# Mutating a minibinder against ThiS

ThiS is a small sulfur-carrier protein of thiamine biosynthesis, and the version targeted here came from Verrucomicrobiota. The site lay across its beta strands and their adjoining loops, where small, greasy side chains were bordered by polar and charged ones.

Target sequence: MKVFLNDEARELAGETTVGDLLKDTDLSGLAGWAVAVNEQVVPREETADYELNEGDRVILVQATQGG

Starting binder, a helical minibinder of 81 residues: PKEEIIEILREVEEYIKSKPPEYLREAKKEAMNKVVSLLGEEDNKKIQQYLFRLILALRKSNDREEIIEMARKVISKIENQ

In silico complex, binder last:
């Protein structure tokens, strides 16, 4: 399954969720983050169950603590 | 509360307006950190989506005036919630 993460193509297993994708991204130590699929925000509590589909466009944005 | 969100977004708008165009990259970084933090604390799905529109503009646009206009539009949308 091919999706786009921040406009870069990614090849994923066929039953991958947003939560699975985020586990492969190191979000530890971040002040905040948000994720959207096809320009629709996915609430954090829904990411574990949000299944990705072929061609989905995922935008992950991260806030860093100052400094 | 939406009033606090609006105040923070007005500060973001003024921050971007206060910087010369050559500082846009740094201004976008600071603005992005504030808006992402607001989105992460917000429970209202409509407000989350409006904040994300501003995040997209901050991420994609290299036009300072376009970003300022998006900030104004987002503030207006949230005020009407």
């Amino acid at each position: 399954m091919k999706v786009f993460l921040n406009d870069e193509a990614r090849e994923l297993a066929g039953e991958t969720t947003v939560g699975d994708l985020l586990k492969d991204t190191d979000l530890s130590g971040l002040a905040g983050w948000a994720v959207a699929v096809n320009e629709q925000v996915v609430p954090r509590e829904e990411t574990a169950d949000y299944e990705l589909n072929e061609g989905d466009r995922v935008i992950l944005v991260q806030a860093t603590q100052g400094g | 509360p939406k009033e606090e969100i609006i105040e923070i977004l007005r500060e973001v708008e003024e921050y971007i307006k206060s910087k010369p165009p050559e500082y846009l990259r740094e201004a976008k970084k600071e603005a992005m950190n504030k808006v992402v933090s607001l989105l992460g604390e917000e429970d209202n799905k409509k407000i989350q989506q409006y904040l994300f529109r501003l995040i997209l503009a901050l991420r994609k646009s290299n036009d300072r005036e376009e970003i300022i206009e998006m900030a104004r539009k987002v503030i207006s949308k949230i005020e009407n919630q």

The structures and binding effects described here, however plausible, were only predicted and never measured. Each mutant was built on the running best, initially the starting binder, and compared with it. All mutations were in the binder, whose second and third helices faced the target.

## Leucine 39 to isoleucine, glutamine 49 to phenylalanine

Leu39, in the second helix, lay against the target's Ala34 and Val41. Gln49, in the third, touched target Gln40 and hydrogen-bonded to the backbone of target Glu39 and Val41.

These mutations probably left the binder holding the target far less tightly, and were discarded. No reliable bound arrangement emerged. Phenylalanine cannot replace an amide's hydrogen bonds, although isoleucine's different branching may also have mattered.

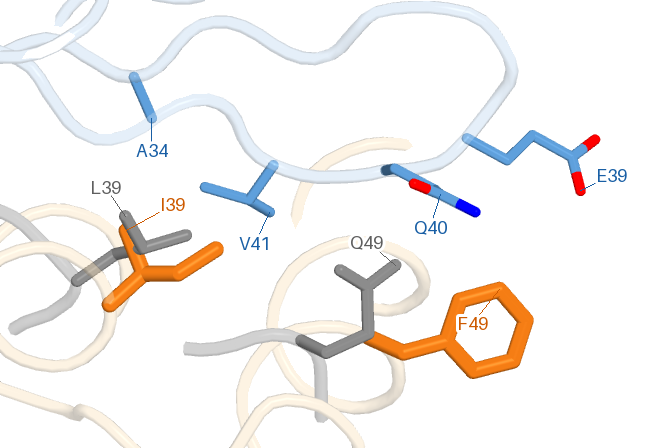
Binder positions 39 (leucine to isoleucine) and 49 (glutamine to phenylalanine), with old side chains gray, new ones orange, and target Ala34, Glu39, Gln40 and Val41 blue. Here and below, any dashes link polar atoms that lie close in one sampled model; the description keeps to bonds found in a majority of the models.

## Lysine 45 to arginine, leucine 56 to methionine

In the third helix, Lys45 formed a salt bridge with target Glu46, and Leu56 rested against target Glu39.

With both mutations present, the binder's hold was predicted to tighten, and this mutant became the running best. Arg45 kept the bridge, while Met56 met target Ile59. Binder Phe52 picked up target Glu39, and binder Arg59 left target Ile59. Flexible methionine may have found a more suitably hydrophobic neighbor, but neither mutation was tested alone.

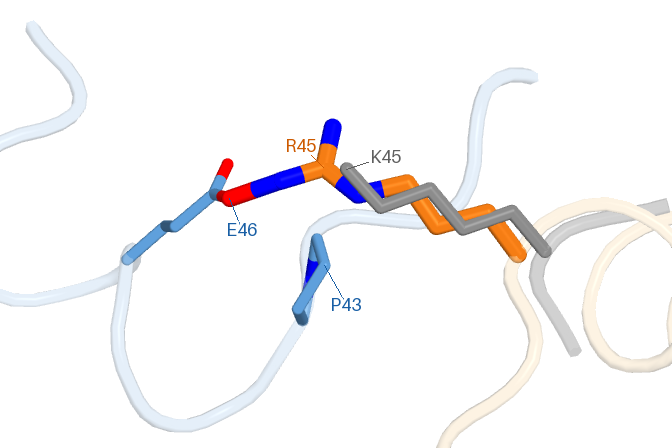
Lysine 45 to arginine, with target Pro43 and Glu46.

## Glutamine 48 to methionine, arginine 59 to alanine

Both residues sat in the third helix, Gln48 against target Val41 and Arg59 in a salt bridge with target Asp7.

The resulting complex was likely looser than with the running best, so the pair was dropped. Met48 added target Pro43, but Ala59 made no lasting contact, and binder Val36 slipped from target Val61 and Gln62. Losing the charge pair plausibly outweighed the added packing.

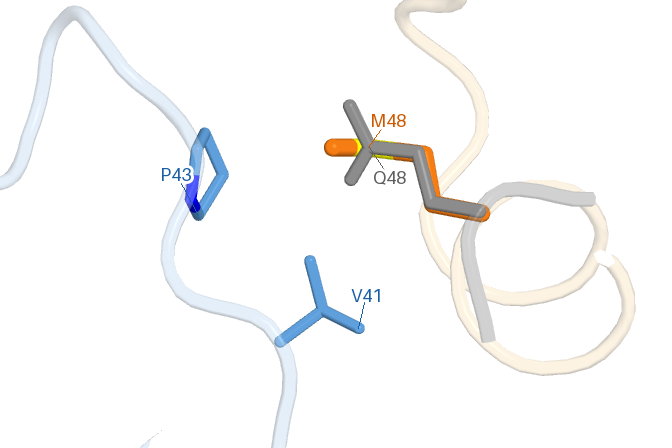
Glutamine 48 to methionine, with target Val41 and Pro43.

## Methionine 32 to glutamate, glycine 40 to alanine

In the second helix, Met32 had no consistent partner, and Gly40 only grazed the target's Trp33 and Arg44.

This mutant far outperformed the running best in predicted binding and replaced it. Glu32 stayed clear of the target, while Ala40 nestled against target Gly32 and its backbone hydrogen-bonded to target Arg44. Binder Arg59 switched to hydrogen bonds with target Asn6 and the backbone of target Leu60, and binder Lys60 took over the bridge to target Asp7. Alanine may have filled a small gap and steadied the helix, though a contribution from Glu32 remained possible.

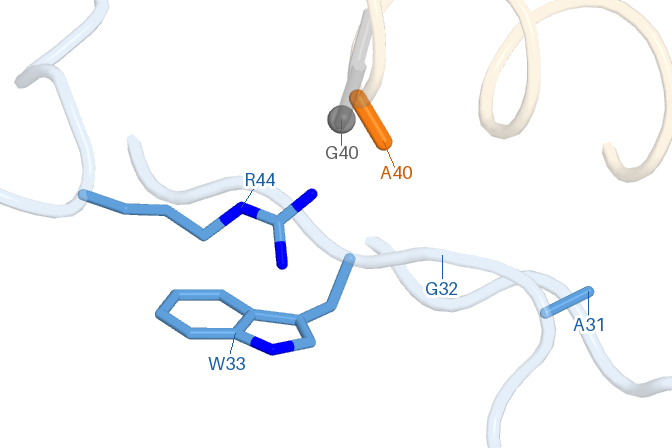
Glycine 40 to alanine, with target Ala31, Gly32, Trp33 and Arg44.

## Glutamine 49 to tryptophan, isoleucine 55 to methionine

Gln49 bonded to the target's backbone, and Ile55, farther along the third helix, leaned on target Val61.

These changes probably weakened binding greatly, and were rejected. Trp49 touched target Glu39 without the hydrogen bonds, and Met55 spanned target Val61 and Ala63. The binder shifted, its Glu32 displacing its Asn33 at target Ala63 and Thr64. A bulky ring may have been a poor substitute for the anchoring amide.

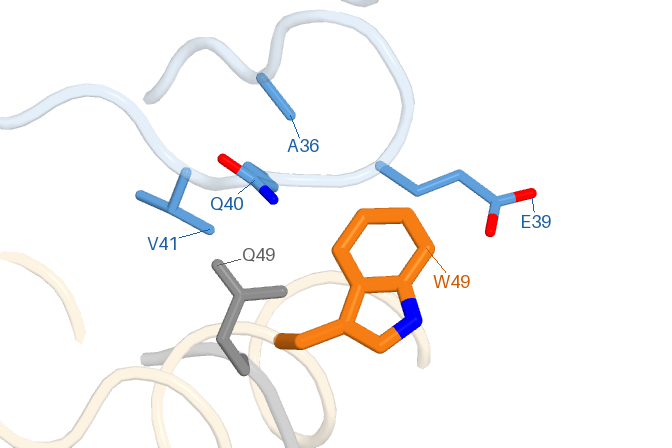
Glutamine 49 to tryptophan, with target Ala36, Glu39, Gln40 and Val41.

## Serine 37 to leucine, glutamate 41 to alanine

In the second helix, Ser37 just brushed the target's Ala31 and Ala63, while Glu41 had no regular contact.

Given both mutations, the hold was expected to tighten, and the mutant became the running best. Leu37 settled onto both target alanines, whereas binder Ala41 remained free. Covering their methyl groups was the likeliest benefit, although removing a negative charge near an acidic target could also have helped.

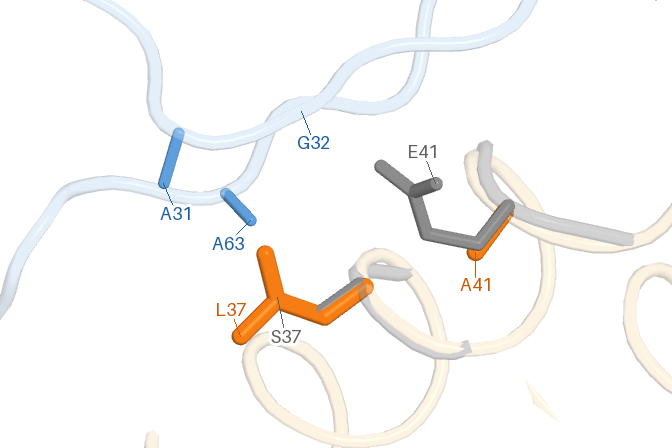
Serine 37 to leucine and glutamate 41 to alanine, with target Ala31, Gly32 and Ala63.

## Glutamine 48 to methionine, isoleucine 55 to valine

Gln48 and Ile55 rested on the target's Val41 and Val61, respectively.

This complex was likely about as tight as with the running best, which was retained. Met48 again reached target Pro43, and Val55 kept its partner. Binder Arg45 recovered a lapsed bridge to target Glu46, while binder Arg59 lost its bond to target Asn6. Methionine's apparent harmlessness here pointed to Ala59 as the earlier liability.

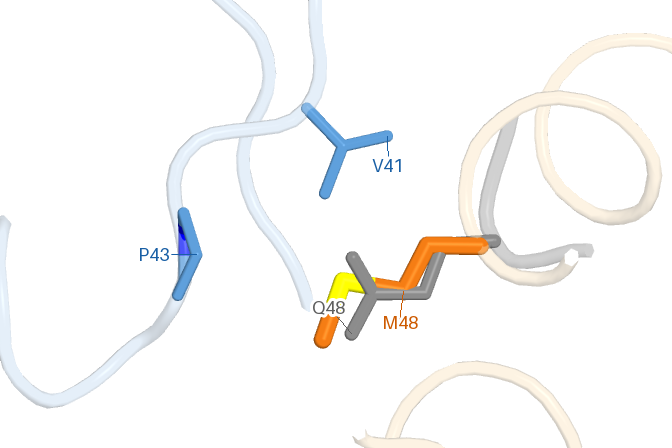
Glutamine 48 to methionine, with target Val41 and Pro43.

## Asparagine 44 to aspartate, lysine 60 to arginine

Asn44 sat in a loop without a target partner, and Lys60, in the third helix, paired with target Asp7.

The mutant roughly matched the running best in predicted binding and was not kept. Asp44 stayed unengaged, while Arg60 bridged both Asp7 and Glu39 of the target. Exposed salt bridges compete with water, which may explain why another added little.

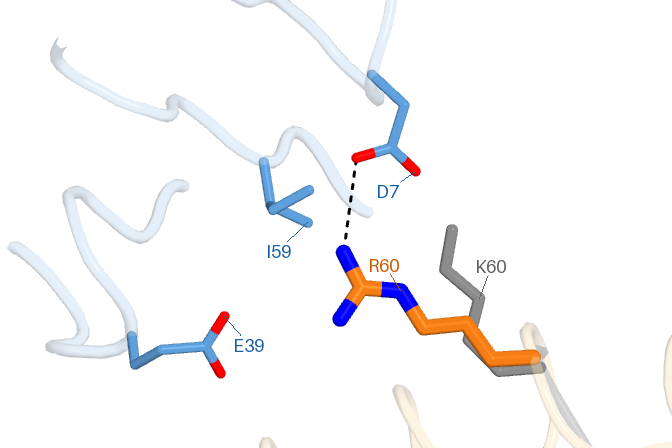
Lysine 60 to arginine, with target Asp7, Glu39 and Ile59.

## Proline 1 to glycine, isoleucine 55 to valine

Pro1, at the binder's tip, made no sustained contact, whereas Ile55 touched target Val61.

These mutations probably left binding about as tight, and the running best stood. Gly1 remained unengaged, and Val55 still met target Val61, suggesting that isoleucine's extra carbon was dispensable.

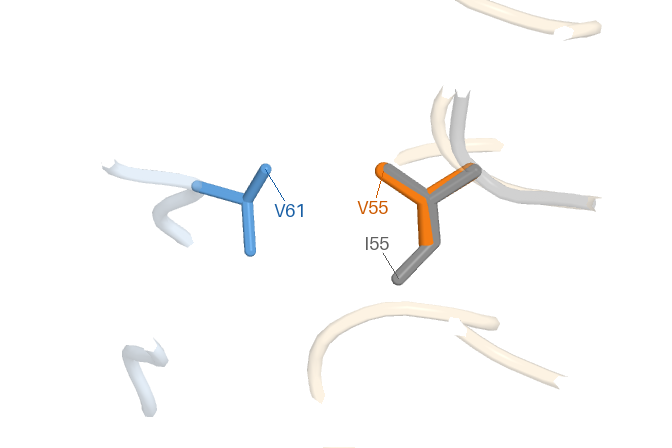
Isoleucine 55 to valine, with target Val61.

## Asparagine 33 to aspartate, arginine 59 to lysine

Asn33, in the second helix, touched target Ala63 and hydrogen-bonded to the backbone of target Thr64. Arg59 bonded to target Asn6 and the backbone of target Leu60.

With these substitutions, the hold was predicted to loosen, and they were set aside. Asp33 kept only its packing, and Lys59 merely lay against target Val61. Either loss of hydrogen bonding could have been responsible: aspartate lacks asparagine's donor group, and lysine lacks arginine's broad array of donors.

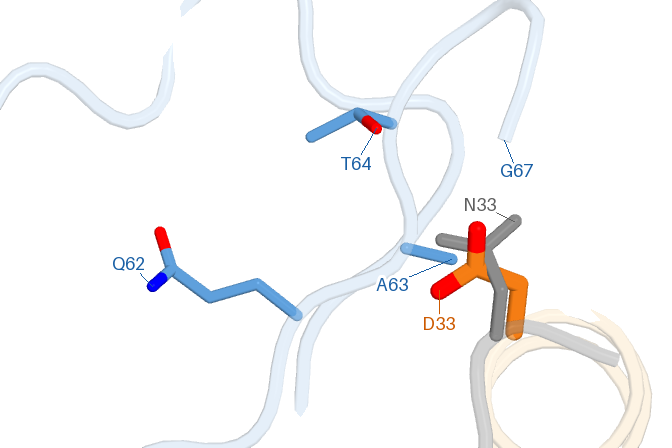
Asparagine 33 to aspartate, with target Gln62, Ala63 and Thr64.

## Alanine 40 to glutamate, arginine 45 to phenylalanine

Ala40 sat against target Gly32, while Arg45 by now only skimmed target Val41.

The complex was likely looser than with the running best, which stayed. Glu40 kept its neighbor and gained a salt bridge to target Arg44, and Phe45 grazed target Gln40 and Val41. The contacts did not explain the decline, though burying a charge near the target's backbone may have been costly.

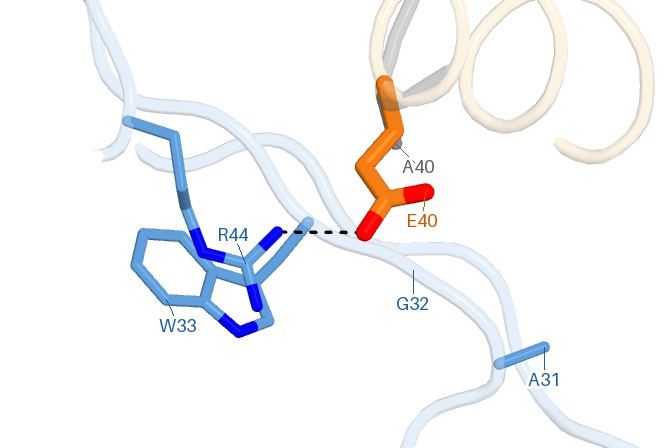
Alanine 40 to glutamate, with target Ala31, Gly32, Trp33 and Arg44.

## Valine 36 to isoleucine, arginine 45 to leucine

Val36, in the second helix, covered the target's Val61, Gln62 and Ala63. Arg45 had only glancing contact with target Val41.

This mutant was computed to bind about as well as the running best and was not adopted. Ile36 kept the same partners, and Leu45 lay on target Val41 and Pro43. Binder Leu39 left target Ala34, and binder Arg59 left target Asn6, so gains and losses may have canceled.

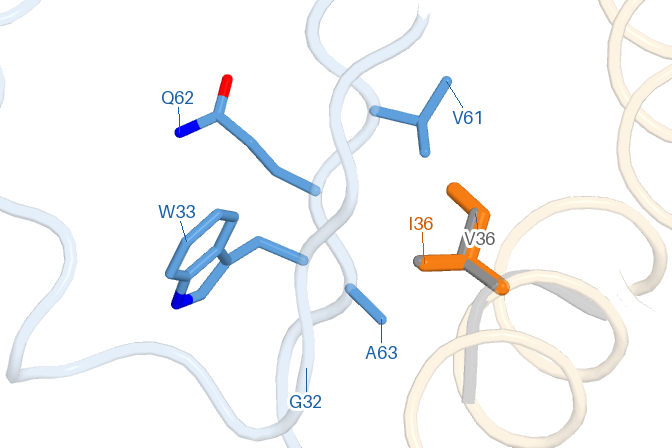
Valine 36 to isoleucine, with target Trp33, Val61, Gln62 and Ala63.

## Leucine 39 to valine, phenylalanine 52 to leucine

Leu39 touched target Ala34. Phe52, in the middle of the third helix, spread over the target's Ala36, Glu39, Val41 and Ile59.

The pair probably left the binder far more weakly bound, and was discarded. Val39 kept its contact, but Leu52 no longer reached target Ala36 or Ile59. The smaller side chain presumably left this central patch underfilled.

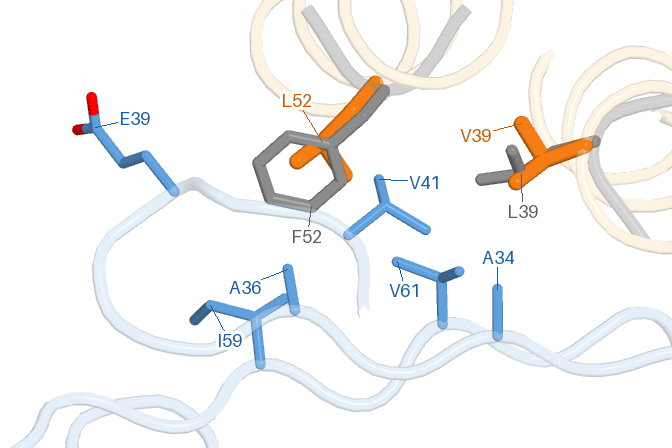
Phenylalanine 52 to leucine and leucine 39 to valine, with target Ala34, Ala36, Val41 and Ile59.

## Tyrosine 23 to aspartate, isoleucine 68 to valine

Neither Tyr23, in the second helix, nor Ile68, in the fourth, engaged the target.

With both replaced, the hold was expected to stay about the same, and the running best remained. The new residues made no lasting contacts either, consistent with positions outside the interface.

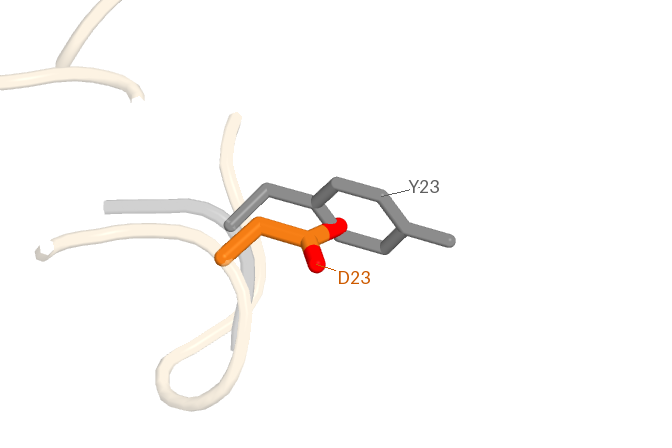
Tyrosine 23 to aspartate, with no target residue near enough to be drawn.

## Glutamine 49 to proline, phenylalanine 52 to methionine

Gln49 gripped the target's backbone beside the patch covered by Phe52.

This complex was likely far looser than with the running best, and the mutant was rejected. Pro49 lost hold of the target, and Met52 touched only target Val61. Both anchors were gone, and proline may also have distorted the helix.

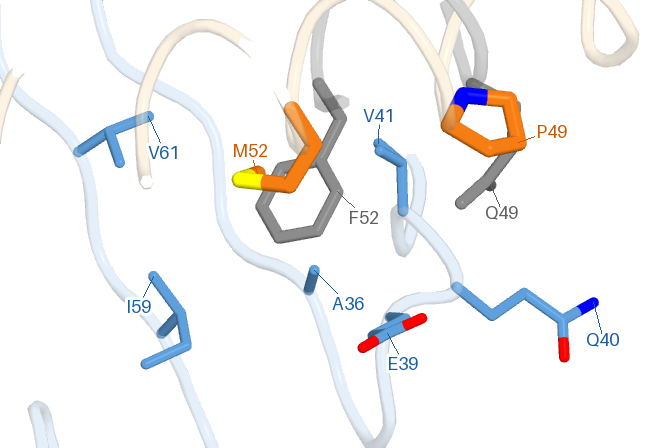
Phenylalanine 52 to methionine and glutamine 49 to proline, with target Ala36, Glu39, Val41 and Val61.

## Glutamine 49 to lysine, phenylalanine 52 to tyrosine

Gln49 bonded to the backbone of target Glu39 and Val41, whose side chains Phe52 touched along with target Ala36 and Ile59.

The mutant underperformed the running best in predicted binding and was dropped. Lys49 found no stable partner, whereas Tyr52 preserved all of phenylalanine's contacts. Keeping a ring may have limited the damage, with the missing amide the likelier cause of the decline.

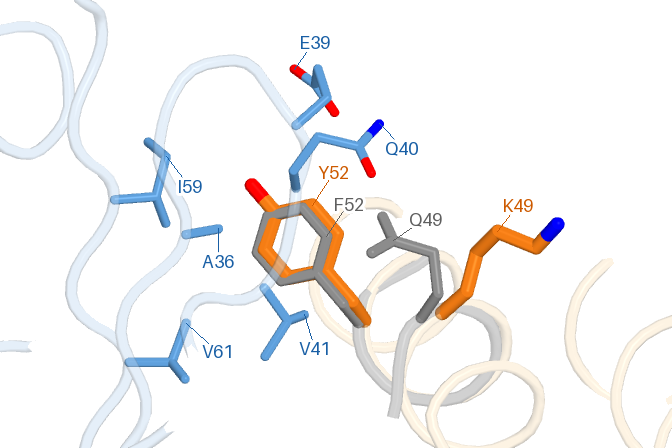
Phenylalanine 52 to tyrosine and glutamine 49 to lysine, with target Ala36, Glu39, Val41 and Ile59.

## Arginine 45 to proline, lysine 60 to arginine

Arg45 brushed target Val41, and Lys60 formed a salt bridge with target Asp7.

These mutations probably left binding essentially unchanged, and were not carried forward. Pro45 lost contact, while Arg60 kept the bridge. Position 45 seemed to contribute little by this stage, and proline is often tolerated at the start of a helix.

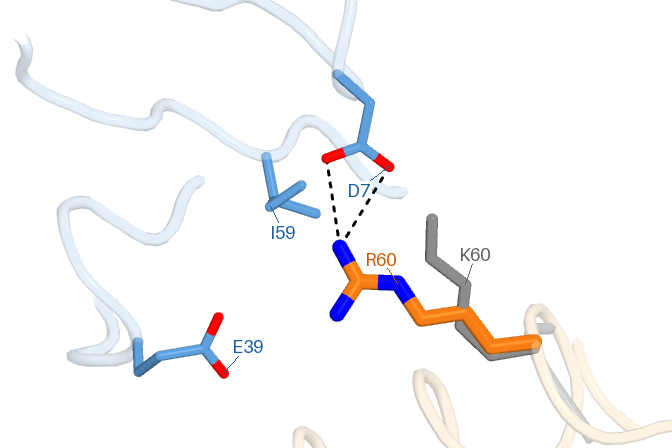
Lysine 60 to arginine, with target Asp7, Glu39 and Ile59.

## Leucine 39 to valine, phenylalanine 52 to isoleucine

Leu39 lay against target Ala34, and Phe52 covered the central patch.

With this pair present, the hold was predicted to loosen sharply, so the running best stood. Val39 scarcely reached its partner, and Ile52 touched only target Val41 and Val61. Binder Gln49 lost its bond to target Val41, and binder Met56 left target Ile59. The ring may have helped seat its neighbors, though shortening residue 39 could have shared the blame.

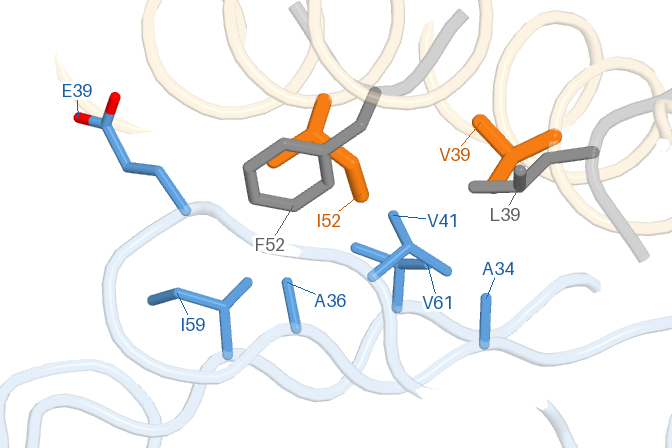
Phenylalanine 52 to isoleucine and leucine 39 to valine, with target Ala34, Ala36, Val41 and Val61.

## Glutamine 48 to valine, isoleucine 55 to leucine

Gln48 leaned on target Val41, and Ile55 on target Val61.

The complex was likely much looser than with the running best, and the mutations were discarded. Both new residues kept those partners, but binder Leu39, Met56 and Arg59 lost target Ala34, Ile59 and Asn6, respectively. Branching next to the backbone, added at 48 and removed at 55, may have altered how the helix sat.

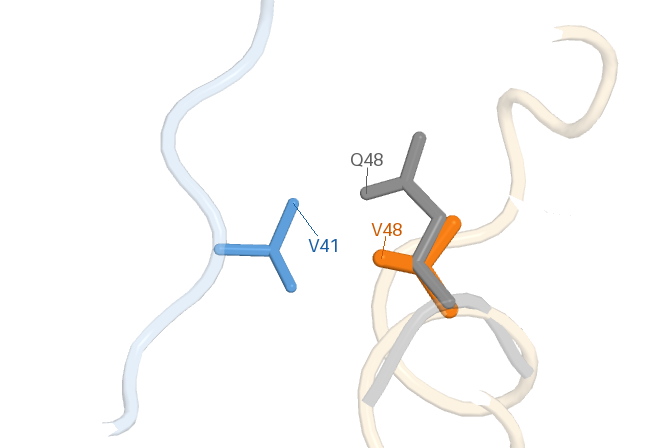
Glutamine 48 to valine, with target Val41.

## What this target wants from a binder

The overall best carried methionine 32 to glutamate, serine 37 to leucine, glycine 40 to alanine, glutamate 41 to alanine, lysine 45 to arginine and leucine 56 to methionine. It was predicted to bind far better than the starting binder, through a confidently modelled interface.

Final sequence: PKEEIIEILREVEEYIKSKPPEYLREAKKEAENKVVLLLAAEDNRKIQQYLFRLIMALRKSNDREEIIEMARKVISKIENQ

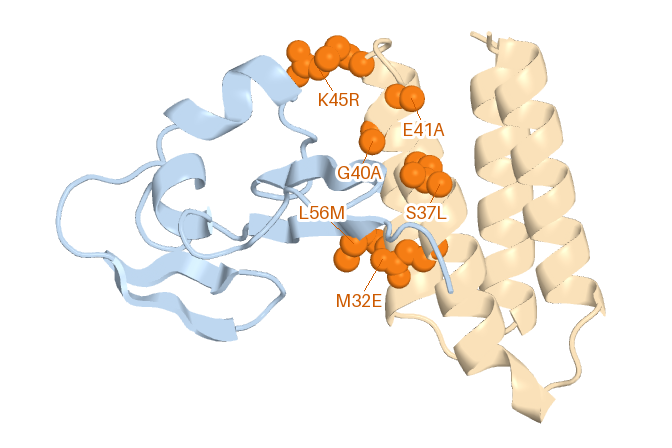
The final complex, with the target pale blue, the binder pale orange and side chains differing from the start as orange spheres.

The predictions favored a close-fitting hydrophobic center: an aromatic ring at binder position 52 over target Ala36, Val41 and Ile59, methionine at 56 beside it, and isoleucine or valine at 36 and 55 against target Val61. In the second helix, they favored leucines at 37 and 39 over the target's alanines, and a small alanine at 40 against target Gly32.

Around this center, they favored binder Gln49, Asn33 and Arg59 bonding to the target's backbone, and a positive charge at 60 facing target Asp7. Position 48 accepted glutamine or methionine, and 45 tolerated varied side chains. Since mutations came in pairs, these individual preferences remained inferences. The predictions argued against replacing Gln49, removing the ring at 52, shortening Leu39, or trading backbone hydrogen bonds and a snug fit for extra bulk or charge.